# Editing a nanobody against bacterial 5-hydroxyisourate hydrolase

The target is bacterial 5-hydroxyisourate hydrolase: MAGRLTTHVLDTVHGTPASGVAVTLCDQDGNEIASGTTNADGRLDGPILDGDTFLPGRYTLEFGAGDYFRRVGLDLPEPAFLDVVVIAFGIADASSHYHVPLLISPYSYSTYRGS

The starting nanobody, numbered sequentially along its chain: EVQLVESGGGLVQPGRSLTLSCAASGFTNNVILRGWYRQAPGKQRELVAAIVNGRILYADSVKGRFTISRDNAKNSIYLQMNSLRPEDTALYYCAALVDRDDDAEWYWGQGTQVTVSS

In silico complex, binder last:
Amino acid sequence: MAGRLTTHVLDTVHGTPASGVAVTLCDQDGNEIASGTTNADGRLDGPILDGDTFLPGRYTLEFGAGDYFRRVGLDLPEPAFLDVVVIAFGIADASSHYHVPLLISPYSYSTYRGS
Amino acid sequence: EVQLVESGGGLVQPGRSLTLSCAASGFTNNVILRGWYRQAPGKQRELVAAIVNGRILYADSVKGRFTISRDNAKNSIYLQMNSLRPEDTALYYCAALVDRDDDAEWYWGQGTQVTVSS
């Protein structure tokens, strides 16, 4: 199977998928490569990166956590402590699936390389 | 099949203590989160306490009063609830978040009722 980059955003405060979270993928120079908004299951409707553009390199994913929590009714300070969550990661093997899930709460997040 | 079974709920007076237990079975993949959530009538389900990748999180409303613990030999988690208040009244759910391929899936128990009233 060809390599691809996917994510899954989960709301640990409510124990639900995090729907409507803005997700942006940037290269190491800060150029936006791709973006999307999580669906009802907390996923993008497909890989955020695949095909000819899925290449080894250093990347960042940016998640609009603060906007999400305000939309679902939490009263957060301005700016939110975790307003945009940024995960820097590397892709070494363009034939592999890289899954980068994110568990968010207003003052904590957790990520890992998914299987 | 993942199964989560809660026990230990009941009616208690304010200021008293209660311990909830959750036994789990059927995990075939990495478990990312084990925890307790609660839902009071007319409110959204909310986190009470969780163990997420080895770190413990508590809701602000229960810090200092509630303690989550884990017994790996029994595949169980516990919630020790001290200094209970009427606002702790809710249906308490045991939860697990399990990592599967390019997905993560929530599993829930059926809930155990905790009622705190004089």

All structures and binding changes here are computed predictions, not measurements.

## CDR1 and the start of CDR3

The first candidate is Leu33→Lys in CDR1, where the leucine only grazes target Thr12. This edit is predicted to leave the binder far less able to bind. The variant has no reliable bound pose, so contacts can't explain the drop. The starting sequence stays as the working design.

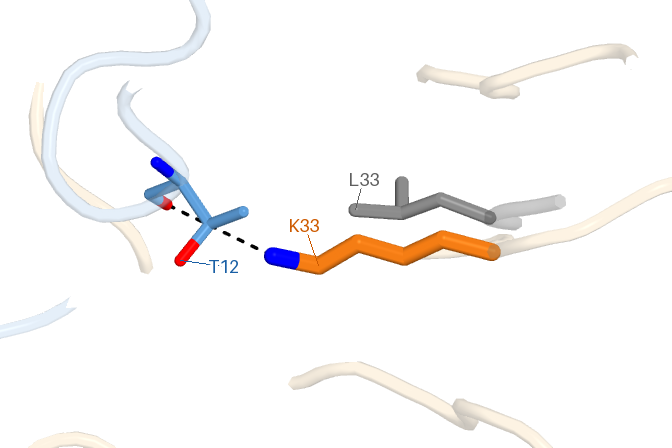
Leu33→Lys beside target Thr12, with the old side chain in gray, the new one in orange and the target in blue. The close-ups each come from a single predicted structure, whose polar contacts are dashed; the text goes by what most predictions agree on, which may be fewer bonds.

Next, Leu97→Tyr and Asp99→Thr come together in CDR3. The leucine rests against target Leu10 and Leu103, while the aspartate lies against target Tyr112 and hydrogen-bonds to Ser115. Predicted affinity turns out lower, and both edits are dropped. Contact with target Leu10 and Tyr112 survives, but the Leu103 contact and Ser115 bonds go. This pair alone can't assign blame.

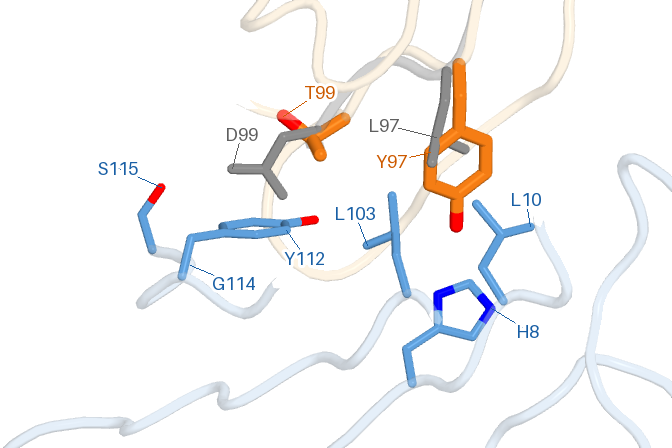
Leu97→Tyr and Asp99→Thr with target Leu10, Leu103, Tyr112 and Ser115.

Asp99→Tyr puts an aromatic ring in place of that same Ser115-bonded aspartate. Compared with the working design, it shows a computed loss of affinity. The tyrosine meets target Tyr112 and Gly114 and still bonds to the Ser115 backbone, but loses the serine's side chain. Binder Asp102, Ala104 and Trp106 also lose contacts, suggesting that CDR3 shifts.

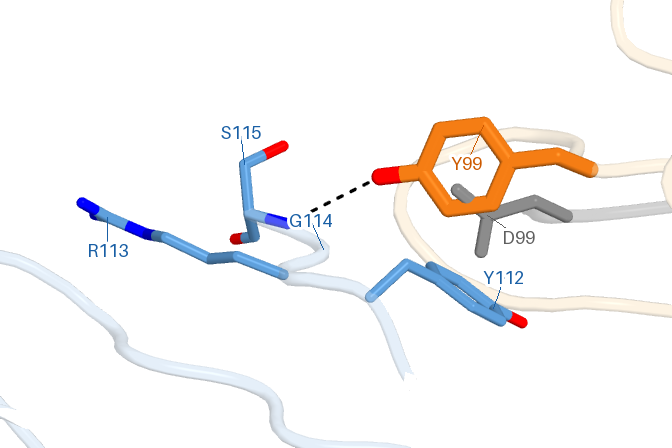
Asp99→Tyr with target Tyr112, Gly114 and Ser115.

## Around target Ser110, Tyr112 and Ser115

Asn53→Ser shortens a CDR2 residue that hydrogen-bonds to Ser110 on a target strand. The prediction places it about level with the working design, which keeps its asparagine. Serine makes no lasting contact, so the original bond probably contributes little.

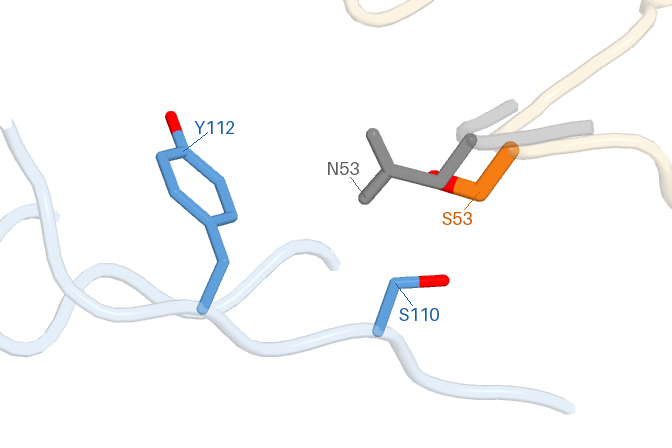
Asn53→Ser with target Ser110 and Tyr112.

Asp99→Thr now comes alone, at the position touching target Tyr112 and Ser115. The variant is expected to be less able to bind. Threonine keeps the Tyr112 contact but loses the Ser115 bonds, so the carboxylate probably supplies something a short, neutral side chain can't. This edit could account for the earlier pair's loss, leaving the effect of Leu97→Tyr unresolved.

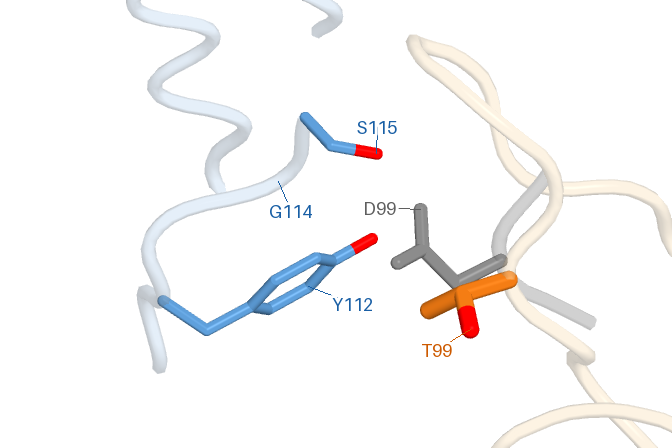
Asp99→Thr with target Tyr112, Gly114 and Ser115.

Ile32→Tyr enlarges a CDR1 residue that sits against target Leu103 and Tyr112. Modelled affinity comes out lower. The new ring reaches Tyr112 but no longer Leu103, which suggests that a compact, branched side chain fits this hydrophobic spot better.

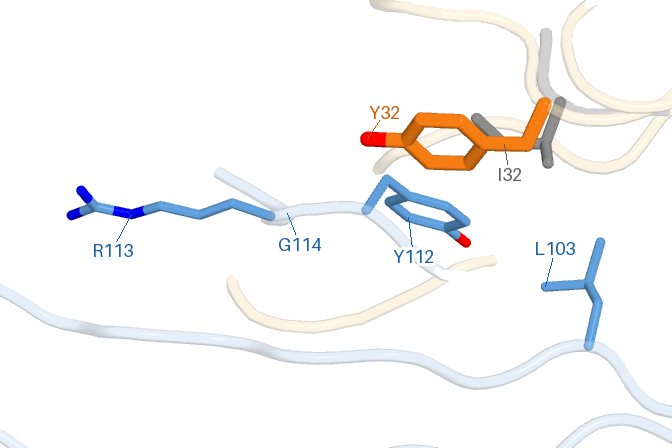
Ile32→Tyr with target Leu103 and Tyr112.

## Further along CDR3

Asp102→Arg reverses the charge of a residue that forms a salt bridge with target Arg4 and touches target His97. Predicted affinity shows essentially no change, and the edit isn't kept. Arginine hydrogen-bonds to target His97 and lies against His99 and Ser115, perhaps offsetting the lost bridge.

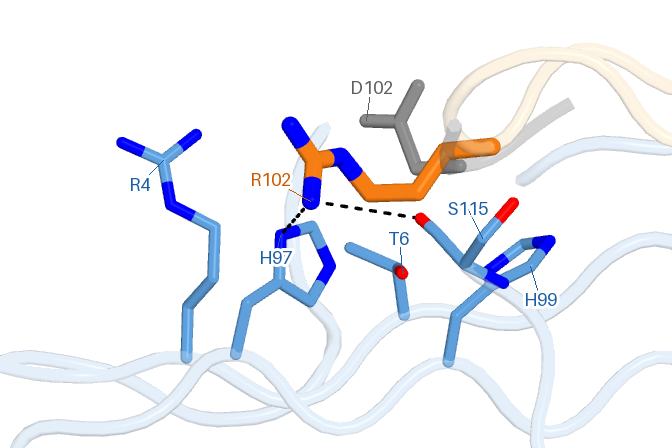
Asp102→Arg with target Arg4, His97, His99 and Ser115.

Ala104→Leu enlarges a residue whose only contact is a hydrogen bond from its backbone to target His8. The prediction places it far above the working design, and the edit is carried forward. Leucine settles against Leu10 and Pro101 on the target's strands, probably burying nonpolar surface that alanine can't reach. Its neighbours adjust too: binder Asp99 trades its Ser115 bonds for one to target Tyr112, and binder Asp102 gives up target Arg4 and bonds to the Ser115 backbone.

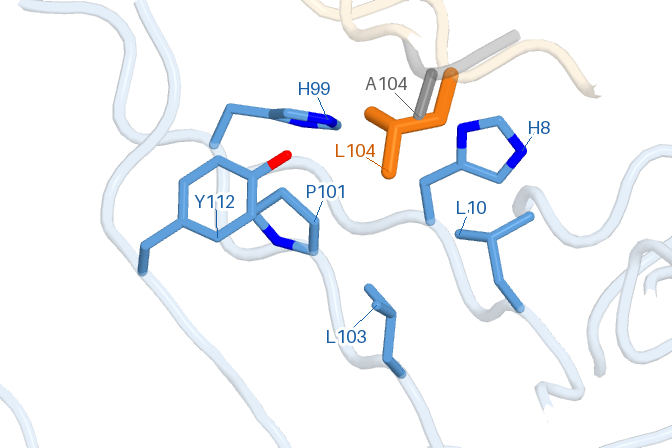
Ala104→Leu with target His8, Leu10 and Pro101.

Trp106→Phe shrinks a ring that covers target Gly15 and Thr16 and, at this stage, hydrogen-bonds to the Thr16 backbone. The binder is predicted to be better able to bind, so Phe106 joins the working design. Phenylalanine gives up the hydrogen bond but still covers both loop residues and adds target Leu10. The extra hydrophobic contact seems to outweigh the lost bond.

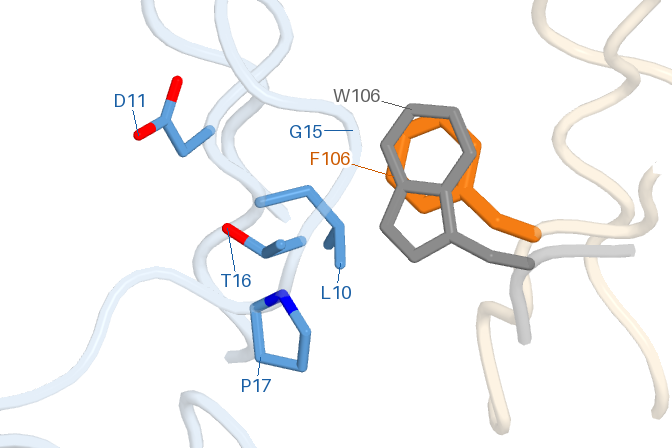
Trp106→Phe with target Leu10, Gly15 and Thr16.

## CDR2 and the target strands

Asn53→Leu and Leu57→Glu arrive together. By now the asparagine has no stable partner, and binder Leu57 only brushes target Ser108. Computed affinity turns out higher, and both edits are kept. Glu57 hydrogen-bonds to Ser108, as binder Arg55 now does, while Leu53 just skims target Ser110 and Tyr112. The new polar network is a plausible cause, but neither edit is tested alone.

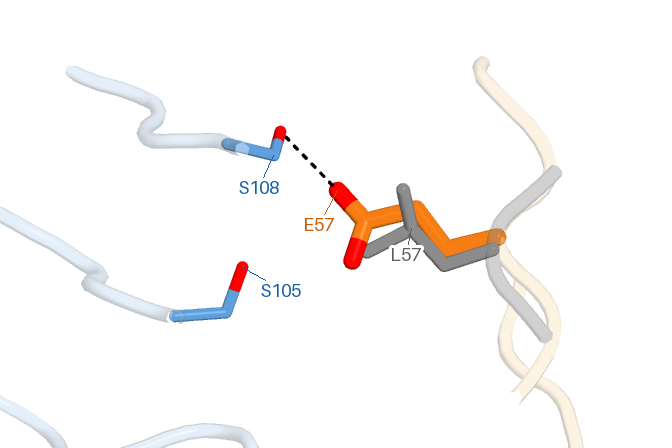
Leu57→Glu with target Ser105 and Ser108.

Val52→Trp adds bulk where valine lightly touches target Leu103 and Ser110. Against the working design, this candidate shows a large predicted loss of affinity. Tryptophan presses against target Leu103, Tyr109 and Ser110, while binder Arg55 loses its bond to Ser108. Despite the added contact, the ring may be too large to let CDR2 sit comfortably.

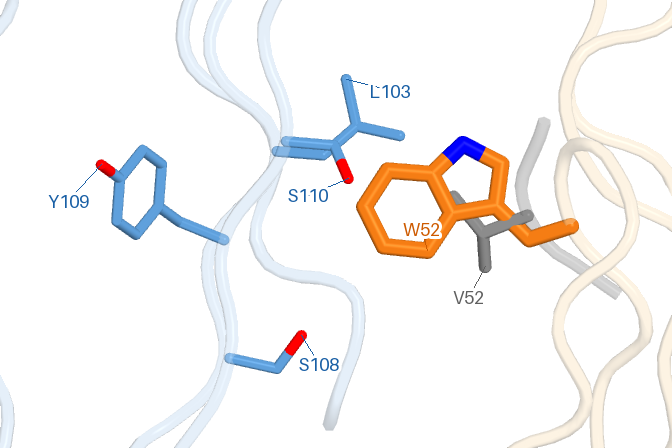
Val52→Trp with target Leu103, Ser108, Tyr109 and Ser110.

## Polar contacts in CDR2 and CDR3

Asp99→Leu puts a similarly shaped, nonpolar residue where aspartate now touches and hydrogen-bonds to target Tyr112. The prediction places it far below the working design. Leucine hardly reaches Tyr112, and binder Asp102 loses its hold on target His99 and the Ser115 backbone. As with threonine and tyrosine, losses spread along CDR3, suggesting that the aspartate helps organize the loop.

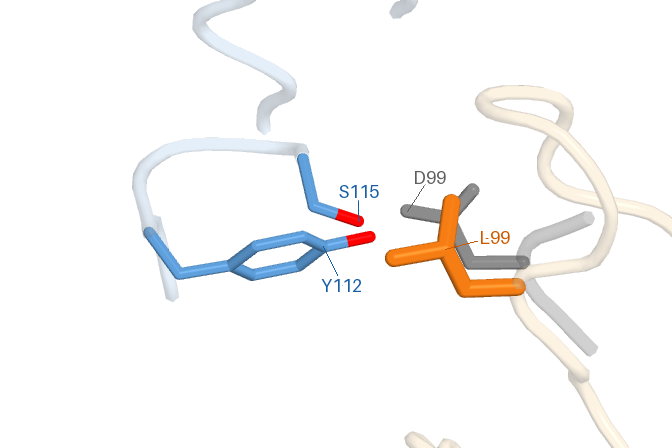
Asp99→Leu with target Tyr112 and Ser115.

Arg55→Thr shortens a CDR2 side chain that hydrogen-bonds to target Ser108 and Ser110. The variant is expected to bind about as well, and arginine stays. Threonine finds no steady partner, so those bonds look dispensable. Losing one of them is therefore unlikely to explain the Val52→Trp result.

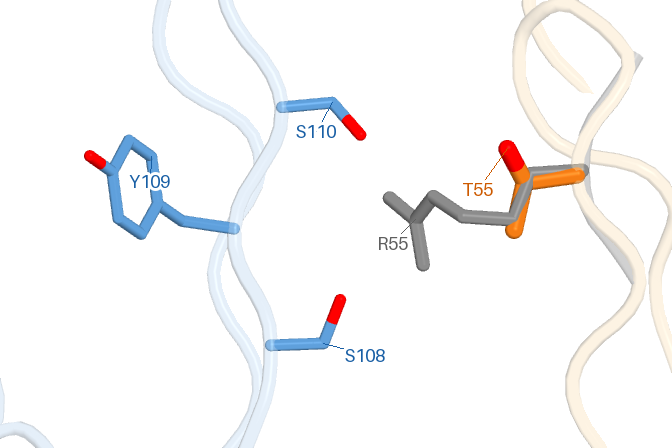
Arg55→Thr with target Ser108, Tyr109 and Ser110.

Asp102→Asn removes a charge in CDR3, where the aspartate bonds to target Ser115 and, through its own backbone, to target Arg43 and His99. Predicted affinity is about unchanged, and the edit isn't adopted. Asparagine keeps these bonds except the one to the Ser115 side chain, and also touches target Gly114. Together with the arginine result, this suggests that charge matters little here.

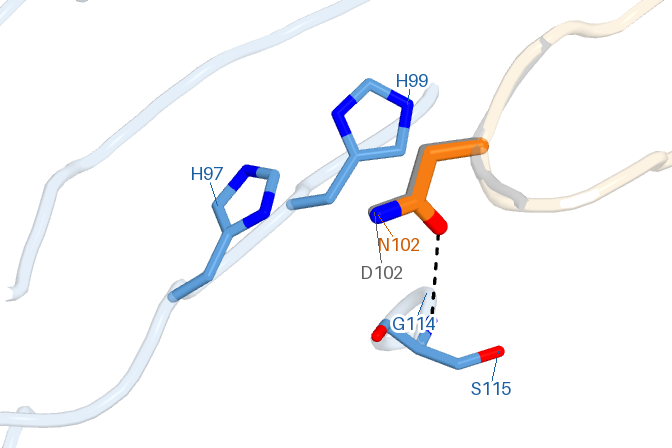
Asp102→Asn with target His99, Gly114 and Ser115.

## Around target Leu103 and Leu10

Val52→Phe places a phenyl ring at the CDR2 position that grazes target Leu103 and Ser110. Relative to the working design, it shows a modelled loss of affinity. Phenylalanine does lie against target Leu103, so the contacts alone don't explain the loss. Crowding would fit both edits here, since the larger tryptophan costs more.

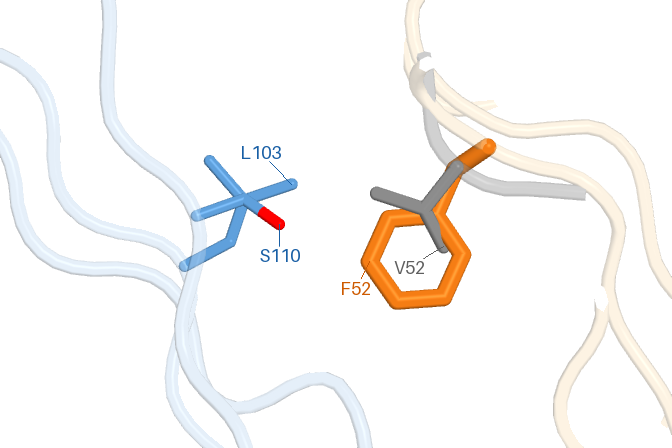
Val52→Phe with target Leu103 and Ser110.

Phe106→Leu removes the CDR3 ring spanning target Leu10, Gly15 and Thr16. The prediction puts it far below the working design. Of those partners, leucine keeps only Gly15. Since tryptophan also misses Leu10, a phenyl ring appears to have the size and shape to bridge strand and loop.

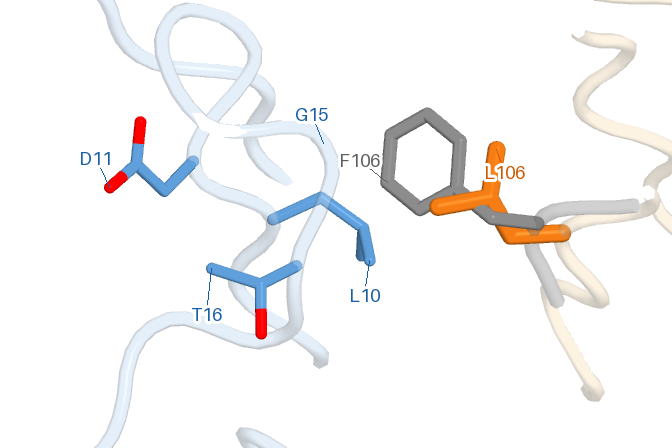
Phe106→Leu with target Leu10, Gly15 and Thr16.

## The whole interface

The best design carries Asn53→Leu, Leu57→Glu, Ala104→Leu and Trp106→Phe. It is predicted to bind far better than the start, with a confidently modelled interface.

Its sequence: EVQLVESGGGLVQPGRSLTLSCAASGFTNNVILRGWYRQAPGKQRELVAAIVLGRIEYADSVKGRFTISRDNAKNSIYLQMNSLRPEDTALYYCAALVDRDDDLEFYWGQGTQVTVSS

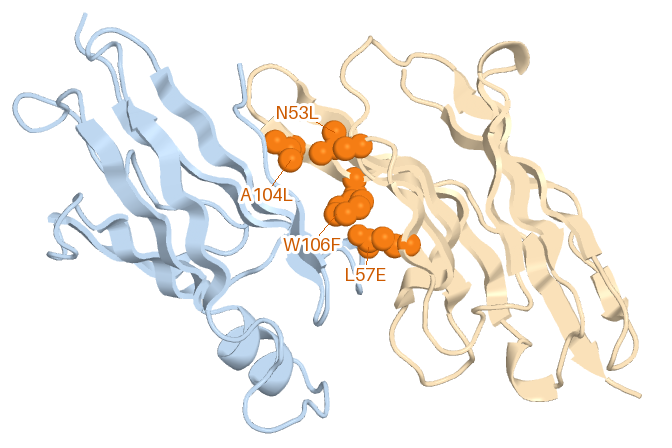
The final complex, with the target in pale blue, the binder in pale orange and the side chains that differ from the start as orange spheres.

The predictions favor hydrophobic coverage around target Leu10, with leucine at binder position 104 and phenylalanine at 106. They also favor Ile32 against target Leu103 and Tyr112, Asp99 beside Tyr112, a small residue such as valine at 52, and Leu53 with Glu57 as a pair. Binder Leu97 sits against target Leu10 and Leu103, binder Asp103 pairs with target Arg43, and framework Tyr37, Leu47 and Trp108 hold the target loop from Thr12 to Gly15, though no candidate isolates their contributions.

Binder positions 55 and 102 tolerate the edits tried. The predictions argue against aromatic rings at 52, tyrosine at 32, lysine at 33, leucine at 106, and giving up the aspartate at 99.